# Designing a minibinder for arsenate reductase

Arsenate reductase, the enzyme that converts arsenate to arsenite, poses an awkward chemical problem. The site considered here is rich in arginine and lysine, mixed with small polar residues and a pair of prolines. Charged and polar groups are comfortable in water, so a binder that covers them has to make up for the water it displaces.

All structures here, and the effect of every sequence change, are computed predictions rather than measurements.

Target sequence: MSVTIYHNPRCSKSRTTLELLQDKGAELTIVEYLNTPPSALELQNILGMLGMSPRELMRQKEAREAGLDDPALDDEALIAGMVANPIVIERPIVVAGGKARIGRPPEGVLDIL

Starting binder, 79 residues: SREEKLIRFWYVLDYIEDRFGVNISEDPISSELVDDTRKYYKRGDPRRARYYLRRLRRLYRGQPREFRDFIDALIILFR

In silico complex, binder last:
């Protein structure tokens, strides 16, 4: 099964999630999204699979620091903000078989495999 | 079970990070202590896991006293 992880190697949960996926023998694509931010279209697809709004995908402290907590910003602006400031994106995100899960806790990603 | 306690560890850690405004999971030193804590607990060595939790407690000794109380709860969880 082909699996993509949007990975931050500094984050313990992201590292633990990657380890769990490797232990399952998944065919992995690792995206270090801080270096290669997802496109706006890619984020829209991920949000659809997660069933989340852009605000629900954002790390609250980092969003506030980037000025993305402004309630006047619409979804298009928030998605553009995530592309420009990928640090605000909650991590890790795992995509498999048209489903997505945030690895918080990491063990929860096993549900979509 | 050990697996249930490992999952609960993450929920408590998230609560600590949110309540005290700290980034334990991404700090190079404290995130390594988190990794070691979980590694040894998963191996069935709770005594060594608790050693790494005590090191985490010491690293954050400048935090309010209730921070220590939450780390102590993790130490109890991993008995």
């Amino acid at each position: 099964m082909s699996v993509t992880i949007y990975h931050n190697p500094r984050c313990s949960k992201s590292r633990t999630t990657l380890e769990l996926l490797q232990d399952k023998g998944a065919e992995l694509t690792i995206v270090e999204y801080l270096n290669t931010p997802p496109s706006a279209l890619e984020l829209q697809n991920i949000l659809g699979m997660l069933g989340m709004s852009p605000r629900e995908l954002m790390r609250q402290k980092e969003a506030r620091e980037a000025g993305l907590d402004d309630p006047a910003l619409d979804d298009e602006a928030l998605i553009a903000g995530m592309v420009a400031n990928p640090i605000v994106i909650e991590r890790p995100i795992v995509v498999a078989g048209g489903k997505a899960r945030i690895g918080r806790p990491p063990e929860g990603v096993l549900d979509i495999l | 079970s050990r697996e249930e306690k490992l999952i609960r560890f993450w929920y408590v850690l998230d609560y600590i990070e949110d309540r005290f405004g700290v980034n334990i999971s991404e700090d190079p030193i404290s995130s390594e202590l988190v990794d070691d804590t979980r590694k040894y607990y998963k191996r069935g060595d709770p005594r060594r896991a608790r050693y790494y939790l005590r090191r985490l407690r010491r690293l954050y000794r400048g935090q309010p006293r209730e921070f220590r109380d939450f780390i102590d709860a993790l130490i109890i969880l991993f008995r």

The binder meets the target with two helices and the loop between them. Each step changes the baseline, meaning the best design so far, and a change is carried forward only if it improves on that design.

## The binder's loop and the tryptophan of helix 1

Step 1. What does S25A do? In the binder's loop, S25 hydrogen bonds with target S12, including a bond between the two backbones.

Prediction: The modelled interaction is essentially unchanged, and the starting design remains the baseline. A25 keeps the bond between backbones but loses the other link to S12, while binder E26 shifts its packing from target C11 to R10. The serine hydroxyl seems to contribute little.

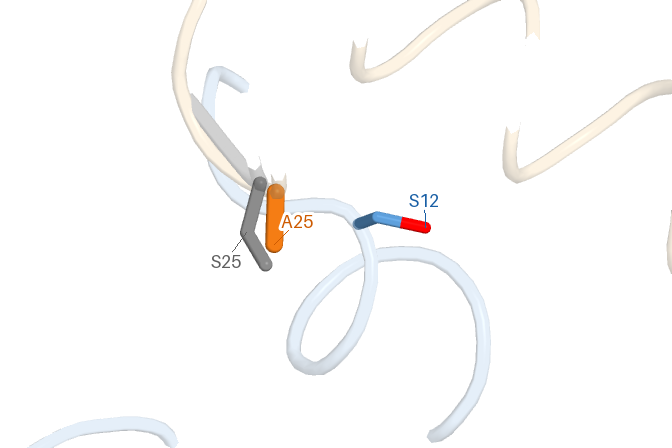
S25A beside target S12, with the old side chain in gray, the new one in orange and the target in blue. The close-ups each come from a single predicted structure, whose polar contacts are dashed; some don't hold up in repeat predictions, and the text doesn't count them.

Step 2. How does E26D fare? Binder E26, also in the loop, forms salt bridges with target R59 and R91, hydrogen bonds to N8 and rests against C11.

Prediction: The variant underperforms in silico. D26 retains the salt bridges and the C11 contact, but the bond to N8 disappears, as does a bond from binder S25 to target S12. Aspartate has the same charge on a shorter arm, so reach probably matters here.

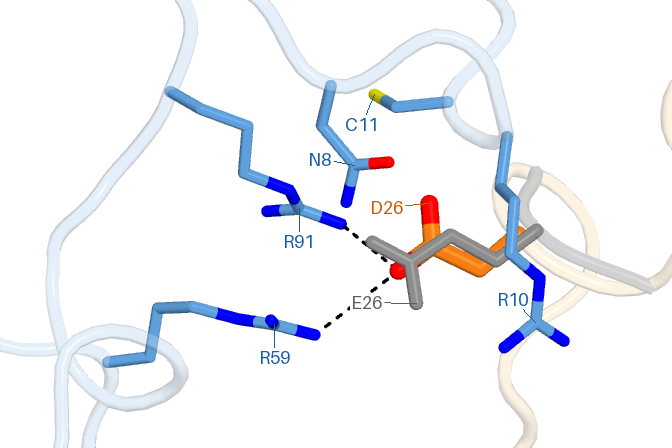
E26D among target N8, R10, C11, R59 and R91.

Step 3. What happens with W10L? On binder helix 1, W10 lies against target S12, K13, T16, P105 and P106.

Prediction: The modelled interaction gets much weaker. No reliable arrangement of the complex emerges, so new contacts cannot be read. Leucine is hydrophobic too, but it probably cannot span the surface that a broad, flat indole ring covers.

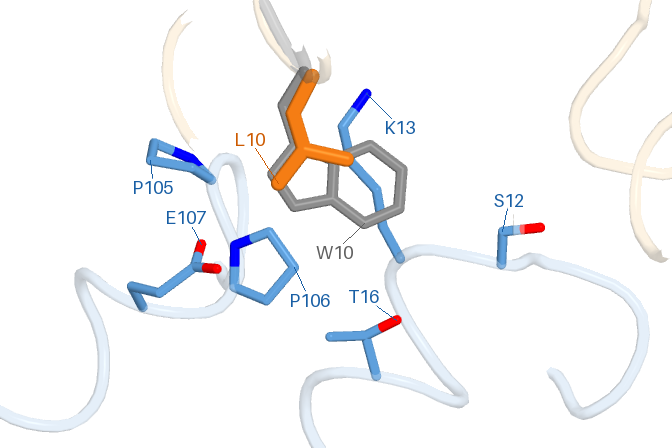
W10L laid onto the earlier design's pose, with target S12, K13, T16, P105, P106 and E107.

Step 4. What about E26W? This puts an indole in place of the loop carboxylate that pairs with target R59 and R91.

Prediction: It underperforms by a wide margin in silico, and the binder's placement becomes uncertain. Tryptophan cannot form those salt bridges, and its bulk may be hard to fit among polar side chains.

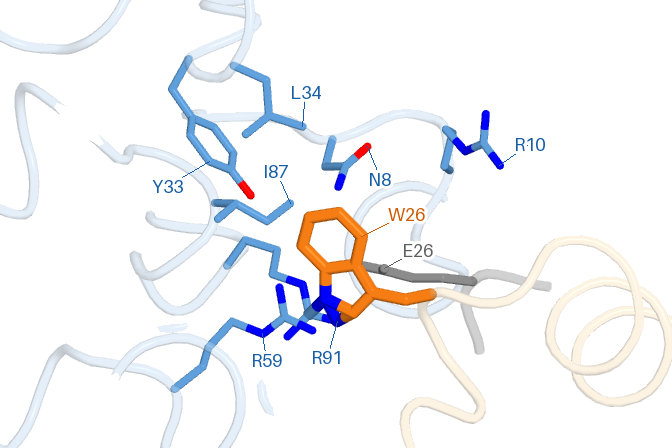
E26W with target N8, R10, Y33, L34, R59, I87 and R91.

## Facing the target's arginines and prolines

Step 5. What follows from S31Y? On binder helix 2, S31 hydrogen bonds to target R15 and, through its backbone, to S12.

Prediction: The modelled interaction gets weaker. The complex is too uncertain to show new contacts, though a tyrosine ring may crowd a spot where serine sits close to the target.

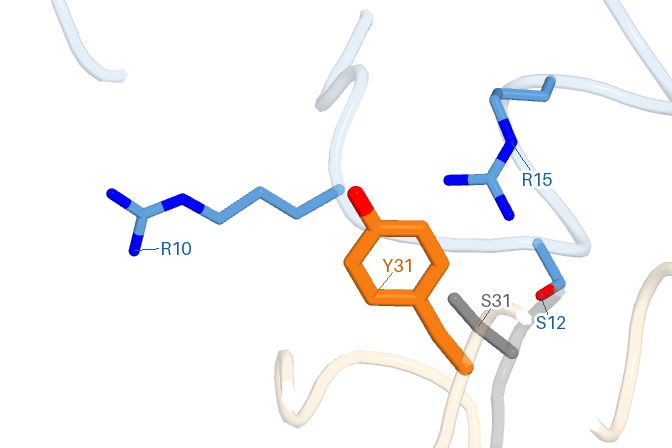
S31Y near target R10, S12 and R15.

Step 6. How do W10K and R38W fare together? Binder W10 covers the patch around target P105 and P106, while R38, on helix 2, forms a salt bridge with target E107.

Prediction: The pair greatly underperforms in silico, with no dependable binding geometry. Lysine removes the ring and brings positive charge near target K13, which is a plausible penalty, but the two changes cannot be weighed separately.

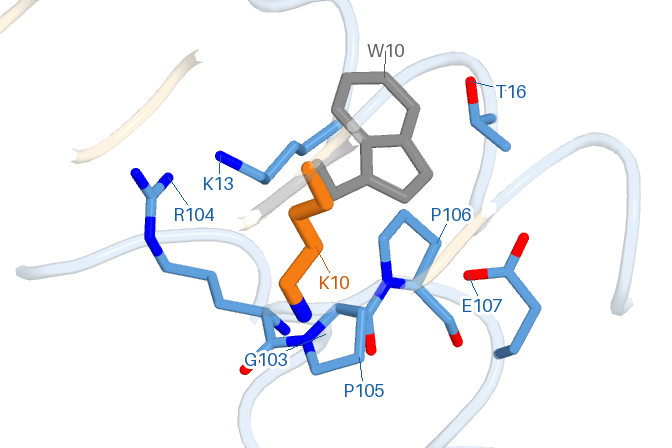
W10K laid onto the earlier design's pose, with target K13, T16, G103, R104, P105, P106 and E107.

Step 7. What does W10V do? A small, branched side chain replaces the binder ring that stretches from target K13 and T16 to the prolines.

Prediction: The result is a far weaker modelled interaction, and the binder cannot be placed with confidence. Taken with leucine, valine suggests that this patch needs more than hydrophobicity, probably size and flatness as well.

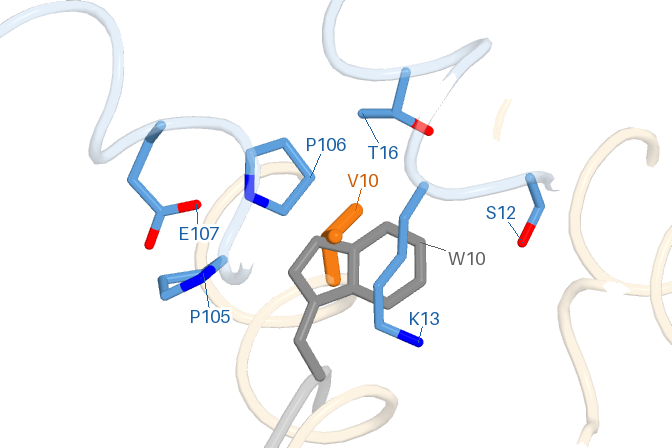
W10V facing target S12, K13, T16, P105, P106 and E107.

Step 8. What is the effect of D14H? On binder helix 1, D14 makes salt bridges with both K13 and R104 of the target.

Prediction: In silico, this design underperforms heavily. There is no trustworthy structure to inspect, but histidine is mostly neutral and would probably leave those positive charges without a partner.

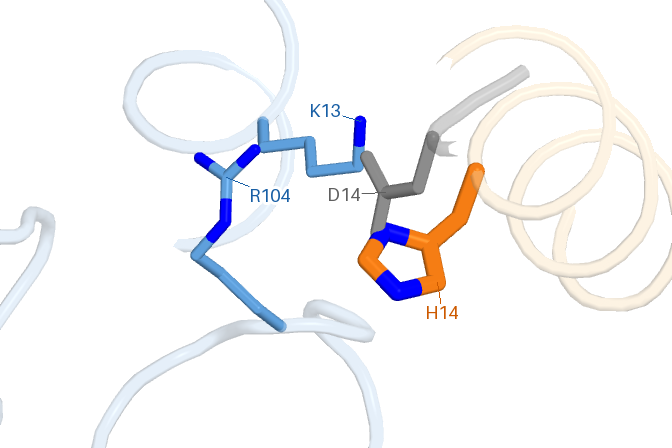
D14H beside target K13 and R104.

Step 9. What happens when W10F joins E26Y? Binder W10 contacts the target's proline patch, and E26 engages target N8, C11, R59 and R91.

Prediction: The modelled interaction weakens sharply, leaving the docking unresolved. Phenylalanine offers a smaller ring and tyrosine removes a charge, so either could be responsible. This step cannot tell us whether phenylalanine alone would serve.

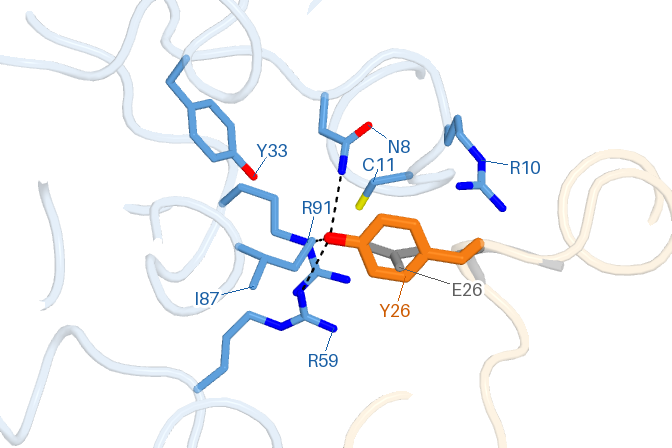
E26Y with target N8, R10, C11, Y33, R59, I87 and R91.

## Along the two helices

Step 10. What comes of I7G with Y11W? In the baseline, still the starting design, these helix 1 residues touch target E107 and P105, respectively.

Prediction: The combination underperforms in silico. Neither G7 nor W11 holds a steady contact with the target. Binder R38 leaves target E107 for T16 and E19, and binder S25 gains a hydrogen bond to target K13. Lost packing may explain the decline, and glycine can also destabilize a helix, but neither change is isolated.

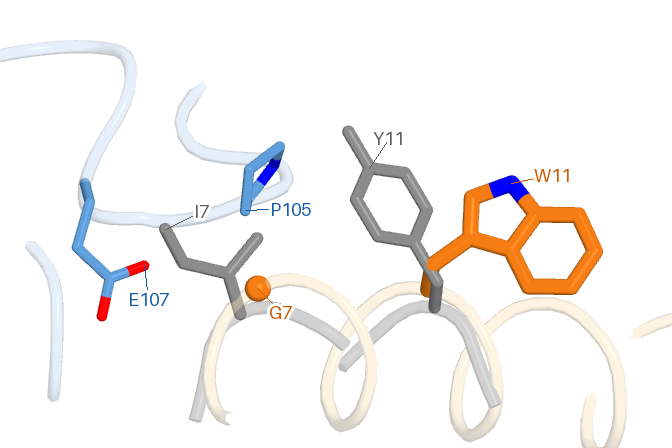
I7G and Y11W opposite target P105 and E107.

Step 11. How does I7N fare? A polar amide replaces the binder's hydrocarbon side chain that leans on target E107.

Prediction: The modelled interaction becomes weaker. N7 only grazes target P105 and E107, and binder R38 again trades E107 for T16 and E19. Both designs lacking isoleucine show this shift, which suggests that its packing helps seat helix 1.

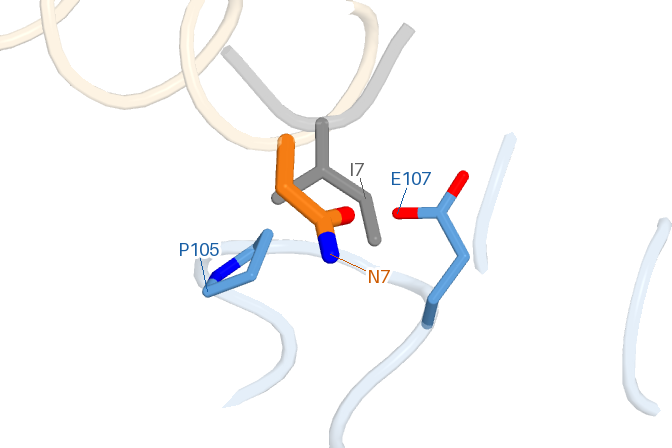
I7N next to target P105 and E107.

Step 12. What do S31Y and E32R do together? Binder S31 hydrogen bonds with target S12 and R15, whereas its neighbour E32 only brushes R15.

Prediction: They underperform severely in silico, and no clear binding mode appears. The drop exceeds that of S31Y alone, so E32R seems to add a cost in this setting. Turning a negative charge positive near target R15 could be unfavorable even without close contact.

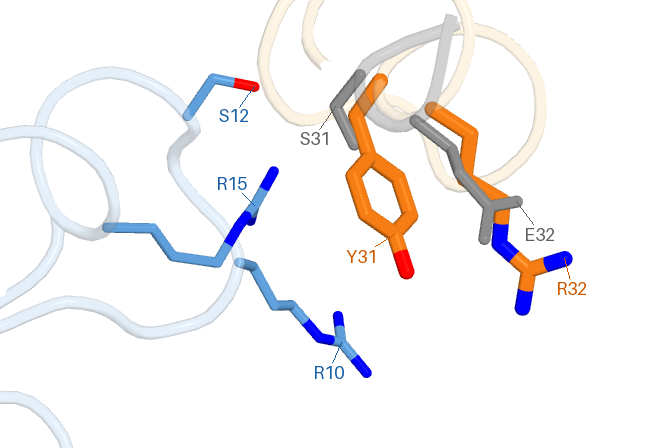
S31Y and E32R near target R10, S12 and R15.

Step 13. What about D35E? On binder helix 2, D35 hydrogen bonds to target S12 and forms a salt bridge with R15.

Prediction: This change weakens the modelled interaction. E35 keeps the salt bridge but loses the bond to target S12, and binder S25 and S31 each lose a backbone bond to that serine too. The extra length apparently disturbs a closely fitted network, even though the charge is preserved.

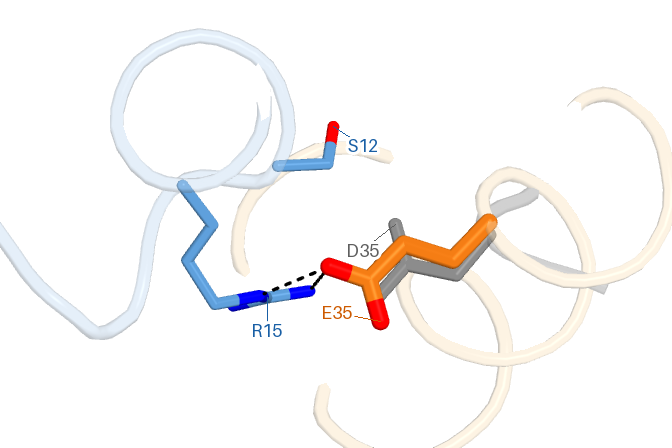
D35E with target S12 and R15.

Step 14. What is the effect of Y11E plus S31E? Binder Y11 rests on target P105, and S31 bonds with target S12 and R15.

Prediction: The design falls far below the baseline in silico, with its position on the target in doubt. Contacts cannot explain the result, though glutamate, like tyrosine, may be too large for position 31. Adding negative charge is evidently not sufficient by itself, even against a basic site.

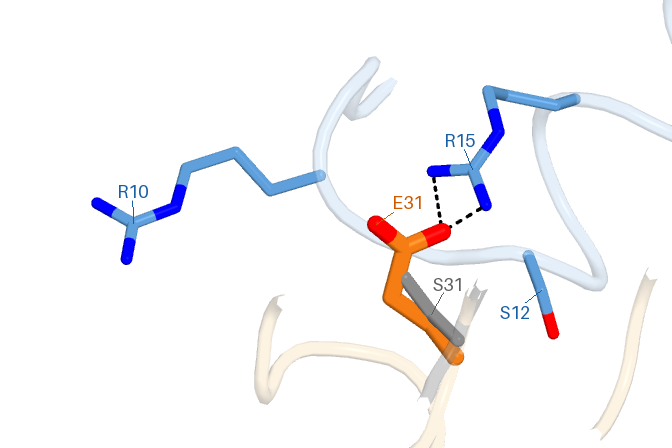
S31E beside target R10, S12 and R15.

## The loop and the helices that flank it

Step 15. How do N23D and E26I fare? In the binder's loop, N23 makes only glancing contact with target R59, while E26 pairs with both R59 and R91.

Prediction: The modelled interaction is much weaker, and no convincing complex forms. Every design that removes the acid at position 26 has fared badly, so its loss is a likely cause, although N23D is not tested alone.

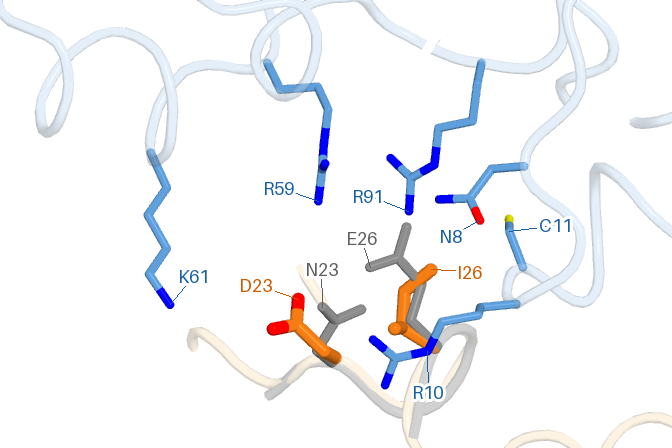
E26I and N23D with target N8, R10, C11, R59, K61 and R91.

Step 16. What happens with I7N and S31P? Binder I7 packs against target E107, and S31 uses its backbone to bond with target S12 while also engaging R15.

Prediction: This pair underperforms greatly in silico and gives no reliable pose. I7N alone costs less, which points to an added penalty from proline. It lacks both a hydroxyl and a backbone NH, and it may distort helix 2.

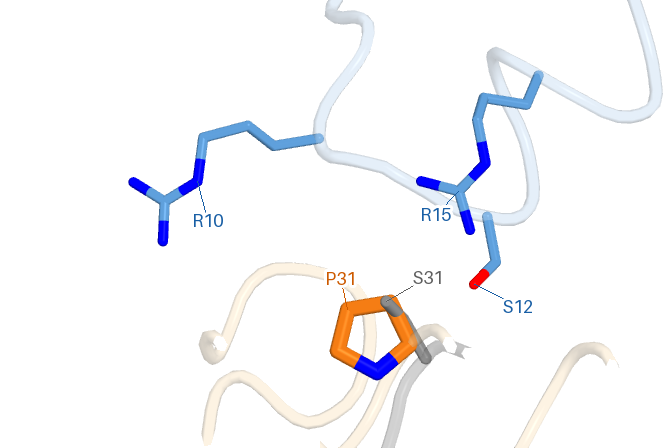
S31P near target R10, S12 and R15.

Step 17. What do Y11D and S25D do together? Binder Y11 lies against target P105, and S25 hydrogen bonds through its backbone with target S12.

Prediction: The modelled interaction gets much stronger, and both changes enter the baseline. D25 keeps the bond between backbones, nestles against target C11, S12 and K13, hydrogen bonds to the backbone of S12 and K13, and forms a salt bridge with R91. D11 has no lasting target contact. Elsewhere, binder R38 gains contacts with target T16 and E19, while W10 and S31 each lose one with target S12.

Backbone NH groups at the start of a helix, with an arginine nearby, make a natural home for a carboxylate. That makes D25 an appealing explanation, but without either change tested alone, the gain belongs to the pair.

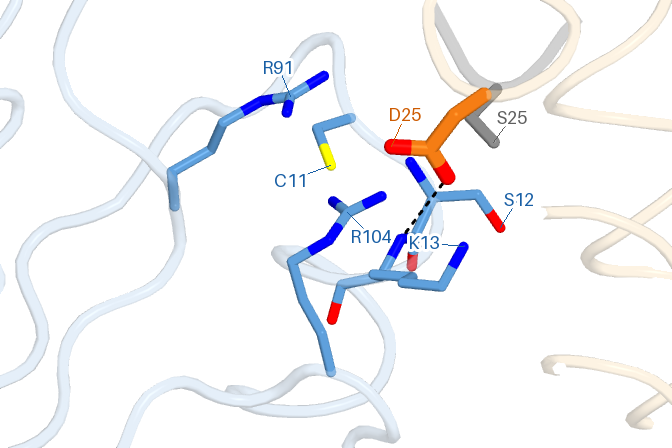
S25D among target C11, S12, K13, R91 and R104.

Step 18. What does R38Y do? In the new baseline, binder R38 lies against target T16 and forms a salt bridge with E19.

Prediction: The variant outperforms the baseline in silico and is carried forward. Y38 gives up the salt bridge, keeps the contact with target T16, and both packs against and hydrogen bonds to E107. A rigid ring with a polar tip may suit this spot better than a flexible, charged arginine.

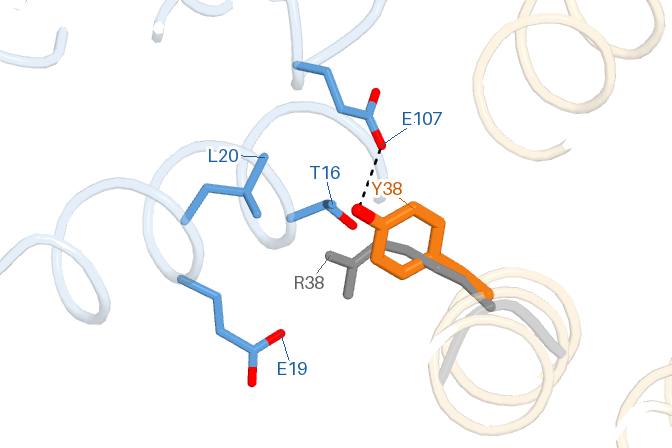
R38Y with target T16, E19, L20 and E107.

## The whole interface

The best design overall carries Y11D, S25D and R38Y. It far outperforms the starting binder in silico, and its interface is predicted with confidence.

Final sequence: SREEKLIRFWDVLDYIEDRFGVNIDEDPISSELVDDTYKYYKRGDPRRARYYLRRLRRLYRGQPREFRDFIDALIILFR

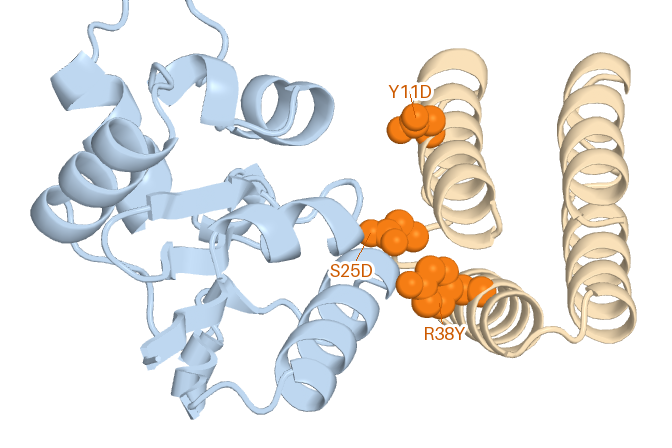
The final complex, with the target in pale blue, the binder in pale orange and the side chains changed by Y11D, S25D and R38Y as orange spheres.

## What this target wants from a binder

The predictions favor precisely placed acids. Binder D14 pairs with target K13 and R104, E26 reaches target N8, R59 and R91, and D35 links target S12 and R15. Length matters along with charge: glutamate is preferred at position 26 and aspartate at 35. In the final model, binder D25, introduced together with D11, meets the backbone of target S12 and K13 and bridges to R91 and R104.

Around these charges, the predictions favor well-fitted packing. That means tryptophan at binder position 10 across target K13, T16 and the prolines, isoleucine at 7 against target P105 and E107, and tyrosine at 38 over target T16 and E107. Position 31 does best with its small serine, while the tyrosine at 11 can be spared, at least alongside D25.

The changes to avoid, by the same predictions, are swapping binder W10 for a smaller aliphatic residue, removing the acid at 14 or 26, and putting bulk or proline at 31. A positive charge at binder position 32, near target R15, also looks unfavorable.